# Editing a nanobody against an FCD domain-containing protein

The target is an FCD domain-containing protein from Streptosporangiaceae, possibly a single domain of it.

Target sequence: MLDLYRVRRVLEGAAVRRKPSEEALTVIKEAVAEARRAAAQDDWQRVGTANIRFHQTLVSLNESPRIDEAMRQLLAELRLVFHVMENPRAFHEPFIERNLTLIGLIESGRPEEAAAYLDDYLDHAERLLIHAYEPNR

Starting nanobody, numbered sequentially along the chain: QVQLVESGGGLVQAGGSLRLSCAASGFTISDSYAAWYRQAPGKEREWVAAITSYRLTTKYADSVKGRFTISRDNAKNTVYLQMNSLKPEDTAVYYCYVNPDKKYWGQGTQVTVSA

Predicted complex (target, then binder):
């Protein structure tokens, strides 16, 4: 569990420092738009799928097929963990607006600010998952 | 009511030090990302430093690395910015920013560094 987020911090941290092409930015923004549409329909599994696509597309900014494959496998592990949790809304809803904020920081060309925001983003995501997974909550 | 109140600004000679404080009321900052921004006259607002909510990881703009230190005291519900080796280029209004989901901003505190 903790090591999975270590890998995310490394791969996603590098990605947010890169300047995306217009094409990449469009794909990333569409993932957030899909999450918002799904949330409006109370479809939290679809929100989860869109959030996973957001992170896969984000990591693709590193322009490495090997990194893309590693992230795909990691996100598949996360999807399985999310699937067995009882409350998918609790895991996905907080990140819809956070994904939009992160895009704005990347788009404005502020890489160190984007990286600092992402560090907190992943801290929050990890904490939510650990809290839900612990039997003594 | 939620408030962020900055203090500790002032006039200081180059090479000097100041410690800024950002006291929160109406909410608990220990669960929140906190950052300092600054804005010099005629310039865009610039991110300066941040501290995360869980791992307490700190990050700094290149222009302040090694000179500024962000910290937090959860018992006092307060975030700090220790500014050492101040330069005239550090002259700006400094703003505290907490909780990027709610986007709470302080009113700012003036820092003026004379040559």
């Amino acid at each position: 569990m903790l090591d999975l987020y270590r890998v995310r911090r490394v791969l996603e941290g590098a990605a947010v420092r890169r300047k995306p092409s217009e094409e990449a930015l469009t794909v990333i923004k569409e993932a957030v738009a899909e999450a918002r549409r799904a949330a409006a329909q109370d479809d939290w599994q679809r929100v989860g799928t869109a959030n996973i696509r957001f992170h896969q597309t984000l990591v693709s900014l590193n322009e490495s097929p090997r990194i893309d494959e590693a992230m795909r496998q990691l996100l598949a592990e996360l999807r399985l963990v999310f699937h067995v949790m009882e409350n998918p809304r609790a895991f996905h809803e907080p990140f819809i607006e956070r994904n939009l904020t992160l895009i704005g920081l990347i788009e404005s060309g502020r890489p160190e600010e984007a990286a600092a925001y992402l560090d907190d983003y992943l801290d929050h995501a990890e904490r939510l998952l650990i809290h839900a997974y612990e039997p003594n909550r | 009511q939620v408030q962020l109140v900055e203090s500790g600004g002032g006039l200081v000679q180059a090479g000097g030090s100041l410690r800024l404080s950002c006291a929160a009321s109406g909410f608990t900052i220990s669960d929140s990302y906190a950052a300092w921004y600054r804005q010099a006259p005629g310039k865009e607002r610039e991110w300066v430093a941040a501290i995360t909510s869980y791992r307490l990881t700190t990050k700094y703009a290149d222009s302040v690395k090694g000179r500024f230190t962000i910290s937090r005291d959860n018992a006092k519900n307060t975030v700090y910015l220790q500014m050492n080796s101040l330069k005239p280029e550090d002259t700006a209004v400094y703003y505290c920013y907490v909780n990027p989901d709610k986007k709470y901003w302080g009113q700012g505190t003036q820092v003026t560094v004379s040559a």

Nothing here has been measured in a lab: the structures and all effects on binding are computed predictions.

## 1. What does Asp101Gly do in CDR3?

Result: Asp101Gly is expected to hurt, so the starting design remains the baseline.

The nanobody's Asp101 rests against the target's Arg98 and forms a salt bridge with it. Glycine has no side chain to do either job, which may be why this variant cannot be placed reliably on the target.

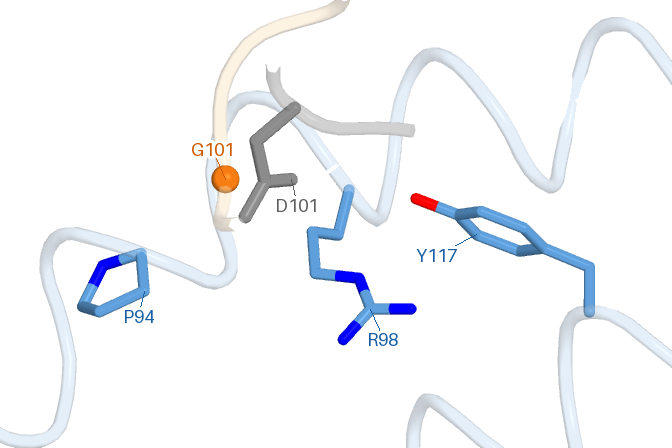
Asp101Gly, with the old side chain in gray, the new residue in orange and the target's Pro94, Arg98 and Tyr117 in blue. In every panel, a dashed line is a polar contact in that particular model; the text counts only contacts that most of the models share.

## 2. How does Ser53Lys fare in CDR2?

Result: Predicted affinity falls sharply with Ser53Lys, and the edit is dropped.

Ser53 hydrogen-bonds to the target's Asp120 through both backbone and side chain. Lysine could in principle pair with that acid, yet no convincing binding arrangement emerges. Its long side chain probably does not fit so close to the target helix.

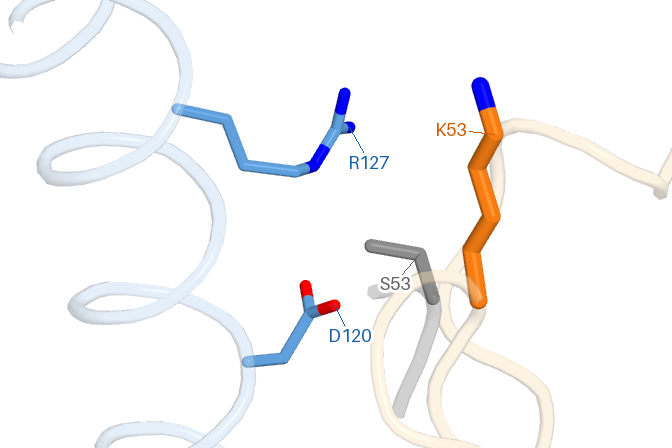
Ser53Lys beside the target's Asp120 and Arg127.

## 3. What about Thr52Gly next door?

Result: Thr52Gly leaves predicted affinity about level, and the baseline stays.

Thr52 lies against the target's Asp119 and Asp120 and hydrogen-bonds to Asp123. Glycine only grazes Asp120, and the nanobody's Arg55 also loses contact with the target's Arg9. Threonine's contacts appear to be dispensable here.

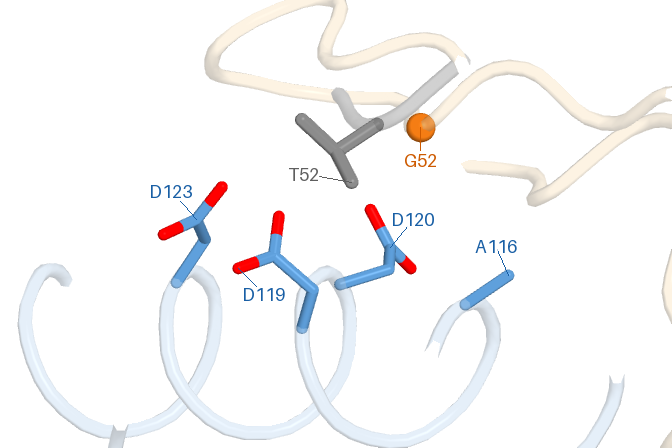
Thr52Gly with the target's Ala116, Asp119, Asp120 and Asp123.

## 4. What does Tyr33Ala change in CDR1?

Result: Tyr33Ala makes little predicted difference and is not kept.

Alanine still touches the target's Asp120, as tyrosine does. The nanobody's Tyr54 gains a backbone hydrogen bond to target Asp123 and contact with Glu126, while its Tyr37 and Arg55 stop packing against target Glu113 and Arg9, respectively. These shifts may cancel out.

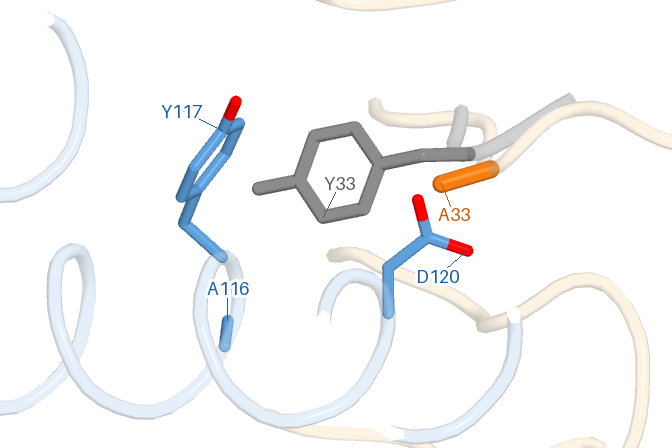
Tyr33Ala near the target's Ala116, Tyr117 and Asp120.

## 5. How does Thr52Lys affect binding?

Result: Thr52Lys is expected to hurt badly, so threonine stays.

Threonine's three target partners, Asp119, Asp120 and Asp123, look like a natural home for a positive charge. Even so, the variant has no well-defined position on the target. Since glycine is tolerated, added bulk is a likelier cause than the missing hydroxyl.

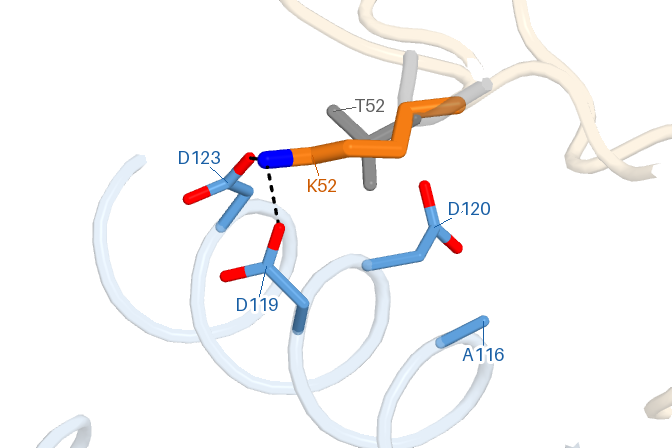
Thr52Lys and the target's Asp119, Asp120 and Asp123.

## 6. And Thr52Arg?

Result: With Thr52Arg, predicted affinity again falls steeply, and the baseline holds.

Arginine often pairs well with carboxylates, but no dependable interface replaces threonine's contacts with the target's aspartates. As with lysine, length seems to outweigh charge attraction.

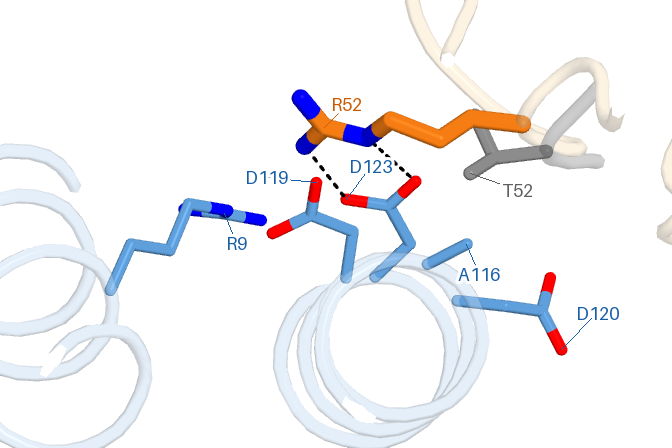
Thr52Arg with the target's Arg9, Asp119, Asp120 and Asp123.

## 7. What happens when Asp101Arg reverses a charge?

Result: Asp101Arg brings a large fall in predicted affinity and is discarded.

The edit replaces the acidic partner of the target's Arg98 with another positive charge, and the complex becomes uncertain. Repulsion would explain why reversing the charge costs more than removing it with glycine.

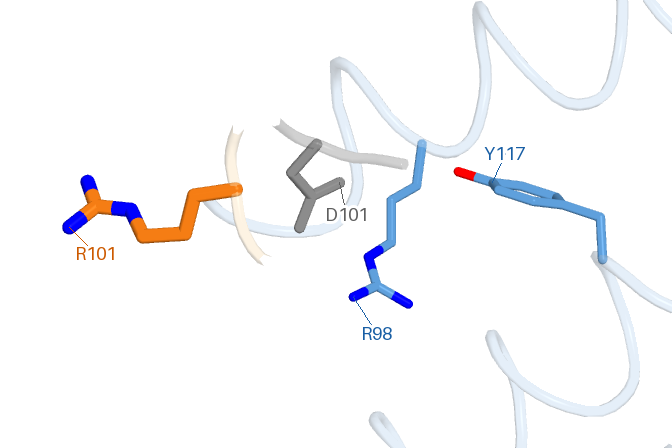
Asp101Arg, laid onto the earlier design's pose, near the target's Arg98 and Tyr117.

## 8. What does Arg55Lys do in CDR2?

Result: Predicted affinity is essentially unchanged by Arg55Lys, so arginine remains.

Lysine keeps the backbone hydrogen bond to the target's Asp123 and still touches both Asp123 and the like-charged Arg9. Arginine's salt bridges to target Asp123 and Glu126 disappear, which suggests they contribute little overall.

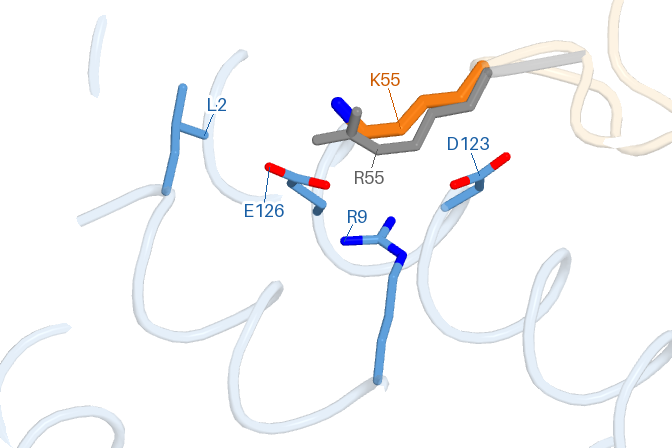
Arg55Lys among the target's Leu2, Arg9, Asp123 and Glu126.

## 9. How does Asn99Glu fare in CDR3?

Result: Predicted affinity rises sharply with Asn99Glu, and this variant becomes the baseline.

Asn99 has no lasting contact with the target. The longer, negatively charged glutamate forms a salt bridge with target Arg98, and both hydrogen-bonds to and rests against Tyr117. The nanobody's Lys103 also gains a hydrogen bond to target Thr101.

In exchange, the nanobody's Asp101 gives up its bridge to Arg98, Pro100 leaves Tyr117 and Arg55 leaves Arg9. Glu99 is plausibly the better-placed acid, engaging two target side chains at once.

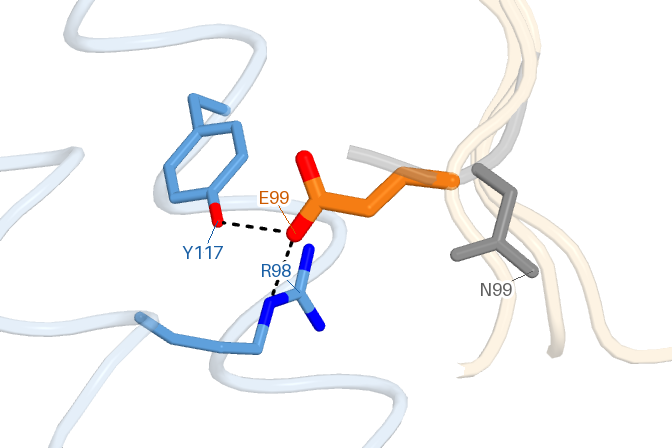
Asn99Glu beside the target's Arg98 and Tyr117.

## 10. What does Tyr33Glu do on this baseline?

Result: Tyr33Glu is expected to hurt severely and is set aside.

Tyr33 now lies against the target's Tyr117 as well as Asp120. With glutamate, the nanobody finds no clear docking position. One possible cause is the negative charge introduced beside Asp120.

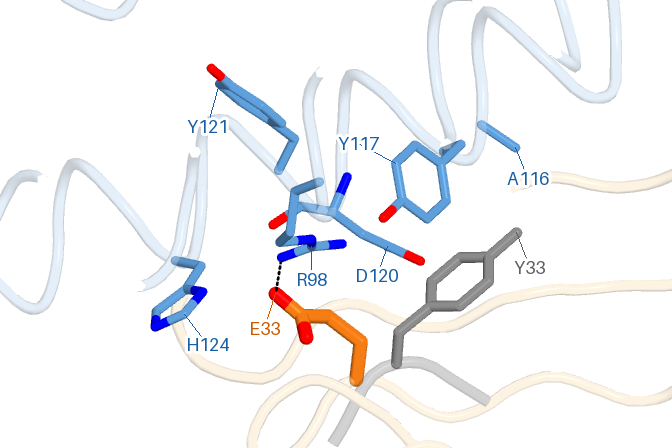
Tyr33Glu with target residues including Arg98, Tyr117 and Asp120.

## 11. What about the uncharged Tyr33Asn?

Result: Predicted affinity falls far with Tyr33Asn too, and tyrosine stays.

The ring that meets target Tyr117 and Asp120 is gone, and the binding geometry is again unresolved. Asparagine is neutral, so repulsion alone cannot explain this position. Alanine's tolerance is a caution against blaming size, although that edit predates Glu99.

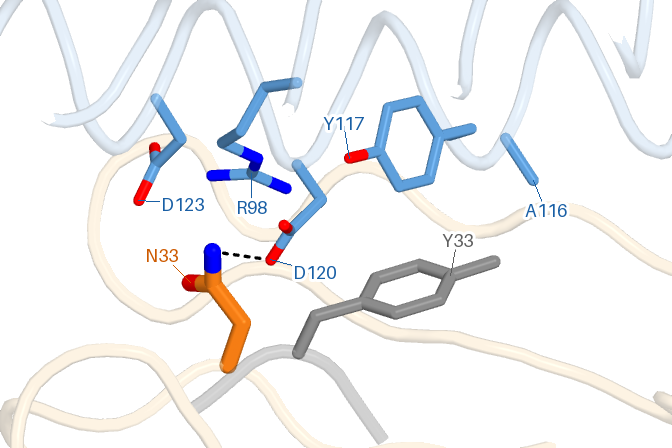
Tyr33Asn with target residues including Ala116, Tyr117 and Asp120.

## 12. How does Thr52Asn compare?

Result: Thr52Asn is expected to hurt, leaving the baseline as it is.

Asparagine keeps threonine's contacts and adds a hydrogen bond to target Asp119, while the nanobody's Arg55 gains a salt bridge to Asp123. However, the nanobody's Lys59 loses its salt bridge to Asp119 and its contact with target Ala115. The new bond may displace a more useful one.

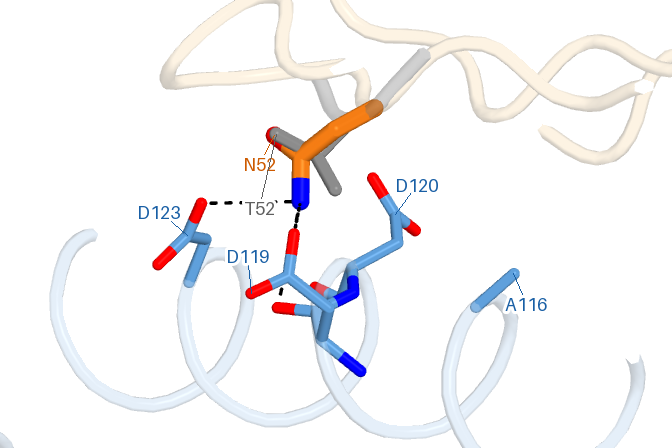
Thr52Asn next to the target's Ala116, Asp119, Asp120 and Asp123.

## 13. What does Ser53Gly change?

Result: Ser53Gly is expected to help, and it joins Asn99Glu in the baseline.

Glycine loses the side-chain hydrogen bond to target Asp120 but keeps the backbone one. At target Asp123, the nanobody gains a salt bridge from Arg55 and loses a hydrogen bond from Thr52. Together with the lysine variant, this suggests that a small, flexible residue lets CDR2 settle against the helix.

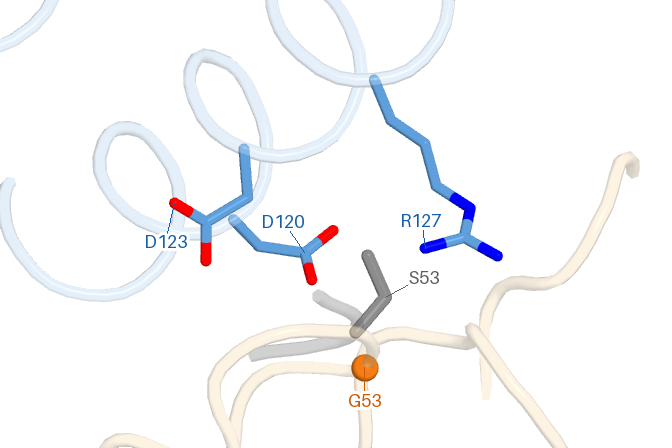
Ser53Gly near the target's Asp120, Asp123 and Arg127.

## 14. How does Tyr54Glu fare in CDR2?

Result: Predicted affinity falls heavily with Tyr54Glu, which is not kept.

Tyr54 leans on the target's Arg127. Glutamate forms a salt bridge with that arginine, but also touches the acidic Asp123. The bridge may not repay the loss of aromatic packing and the crowding of two negative charges.

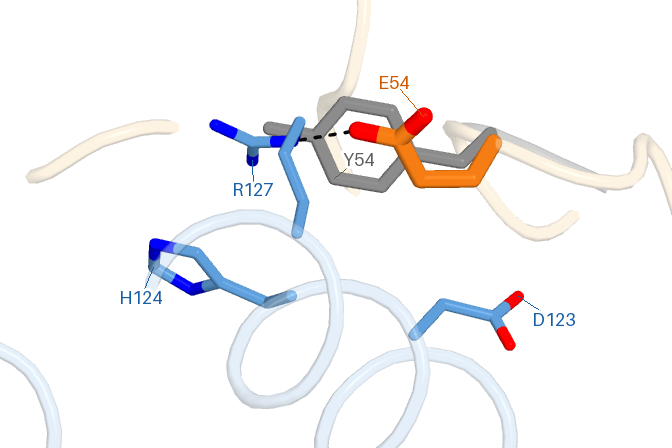
Tyr54Glu with the target's Asp123, His124 and Arg127.

## 15. What happens when Tyr33Phe removes a hydroxyl?

Result: Tyr33Phe is expected to hurt greatly, so the baseline is unchanged.

Both rings contact the same target residues: Ala116, Tyr117 and Asp120. The contacts do not explain this loss.

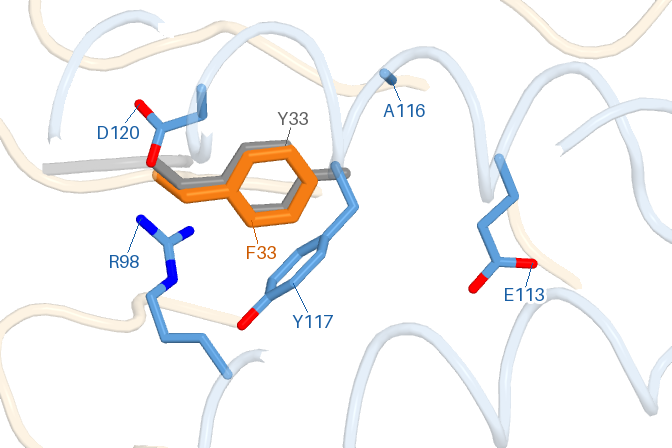
Tyr33Phe with target residues including Ala116, Tyr117 and Asp120.

## 16. What does Ala50Pro do in CDR2?

Result: Predicted affinity falls with Ala50Pro, and alanine is retained.

Ala50 only brushes the target's Ala116. Proline makes fuller contact, but the nanobody's Lys59 loses its packing against target Ala115 and Ala116. The rigid ring may gain its contact at that neighbor's expense, or strain the backbone.

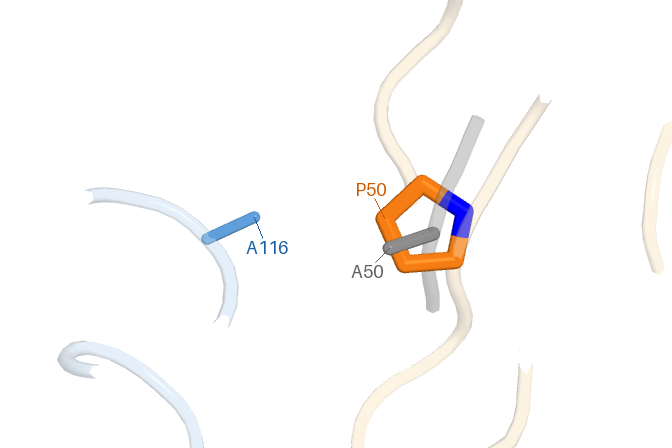
Ala50Pro beside the target's Ala116.

## 17. How does Asp31Gly fare in CDR1?

Result: With Asp31Gly, predicted affinity rises, and the edit enters the baseline.

Asp31 forms a salt bridge with target Arg127 in the starting design, but by now it has no persistent target contact. Neither does glycine, so contacts cannot account for the gain. Removing a negative charge from a binder facing an acidic surface is one possibility.

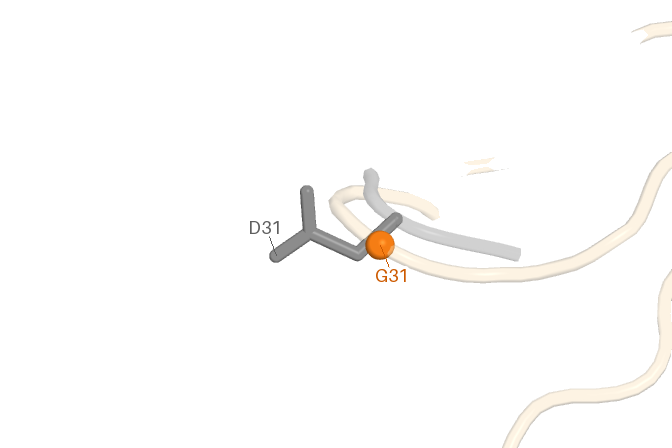
Asp31Gly, with no target residue near enough to draw.

## 18. What does Lys103Gly change in CDR3?

Result: Lys103Gly is expected to hurt, and lysine stays.

Lys103 lies against the target's Thr101 and hydrogen-bonds to it. Glycine makes no steady contact, which suggests that lysine's reach and polar tip are useful here.

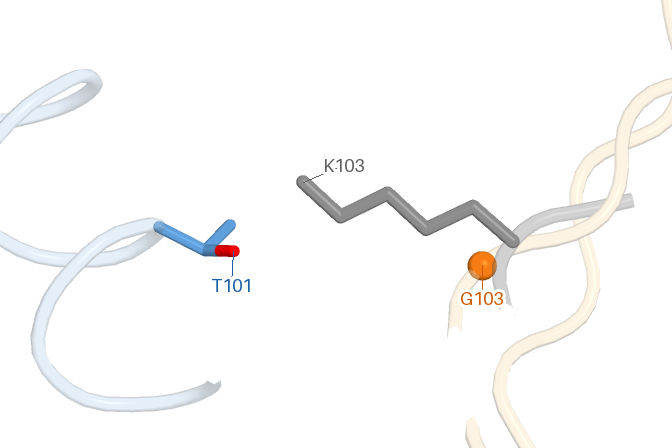
Lys103Gly near the target's Thr101.

## The best design and what this target wants

The best design carries Asp31Gly, Ser53Gly and Asn99Glu. Its predicted binding is far better than the starting design's, and its interface is modelled with confidence.

Final sequence: QVQLVESGGGLVQAGGSLRLSCAASGFTISGSYAAWYRQAPGKEREWVAAITGYRLTTKYADSVKGRFTISRDNAKNTVYLQMNSLKPEDTAVYYCYVEPDKKYWGQGTQVTVSA

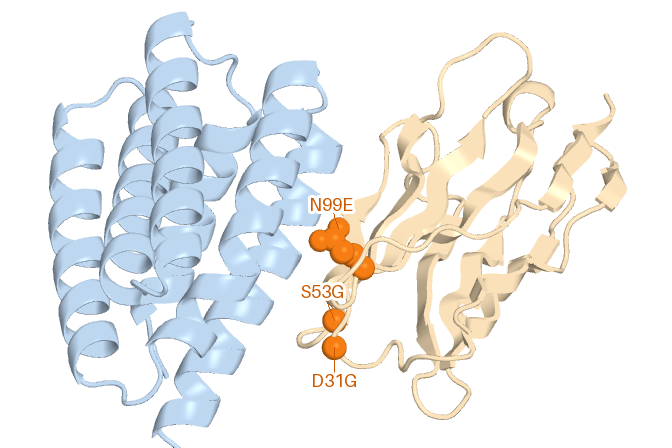
The final complex, with the target in pale blue, the nanobody in pale orange and the edits Asp31Gly, Ser53Gly and Asn99Glu as orange spheres.

In CDR3, the predictions favor glutamate at 99, long enough to engage the target's Arg98 and Tyr117, and lysine at 103 to reach target Thr101.

In CDR2, they favor small residues against the target's Asp119, Asp120 and Asp123: threonine or glycine at 52 and glycine at 53. Tyrosine at 54 suits target Arg127, either arginine or lysine serves at 55, and Lys59's contacts with target Ala115, Ala116 and Asp119 seem worth protecting.

In CDR1, glycine is preferred at 31, and tyrosine at 33 beats every replacement tried once Glu99 is present. The framework's Tyr37 meets target Glu113, and its Trp47 covers Glu112, Glu113 and Ala116, though no variant tests either.

The predictions argue against long positive side chains at 52 or 53, however inviting the nearby acids look. They also disfavor asparagine at 52, glutamate at 54, proline at 50 and, at least in the starting design, glycine or arginine at 101.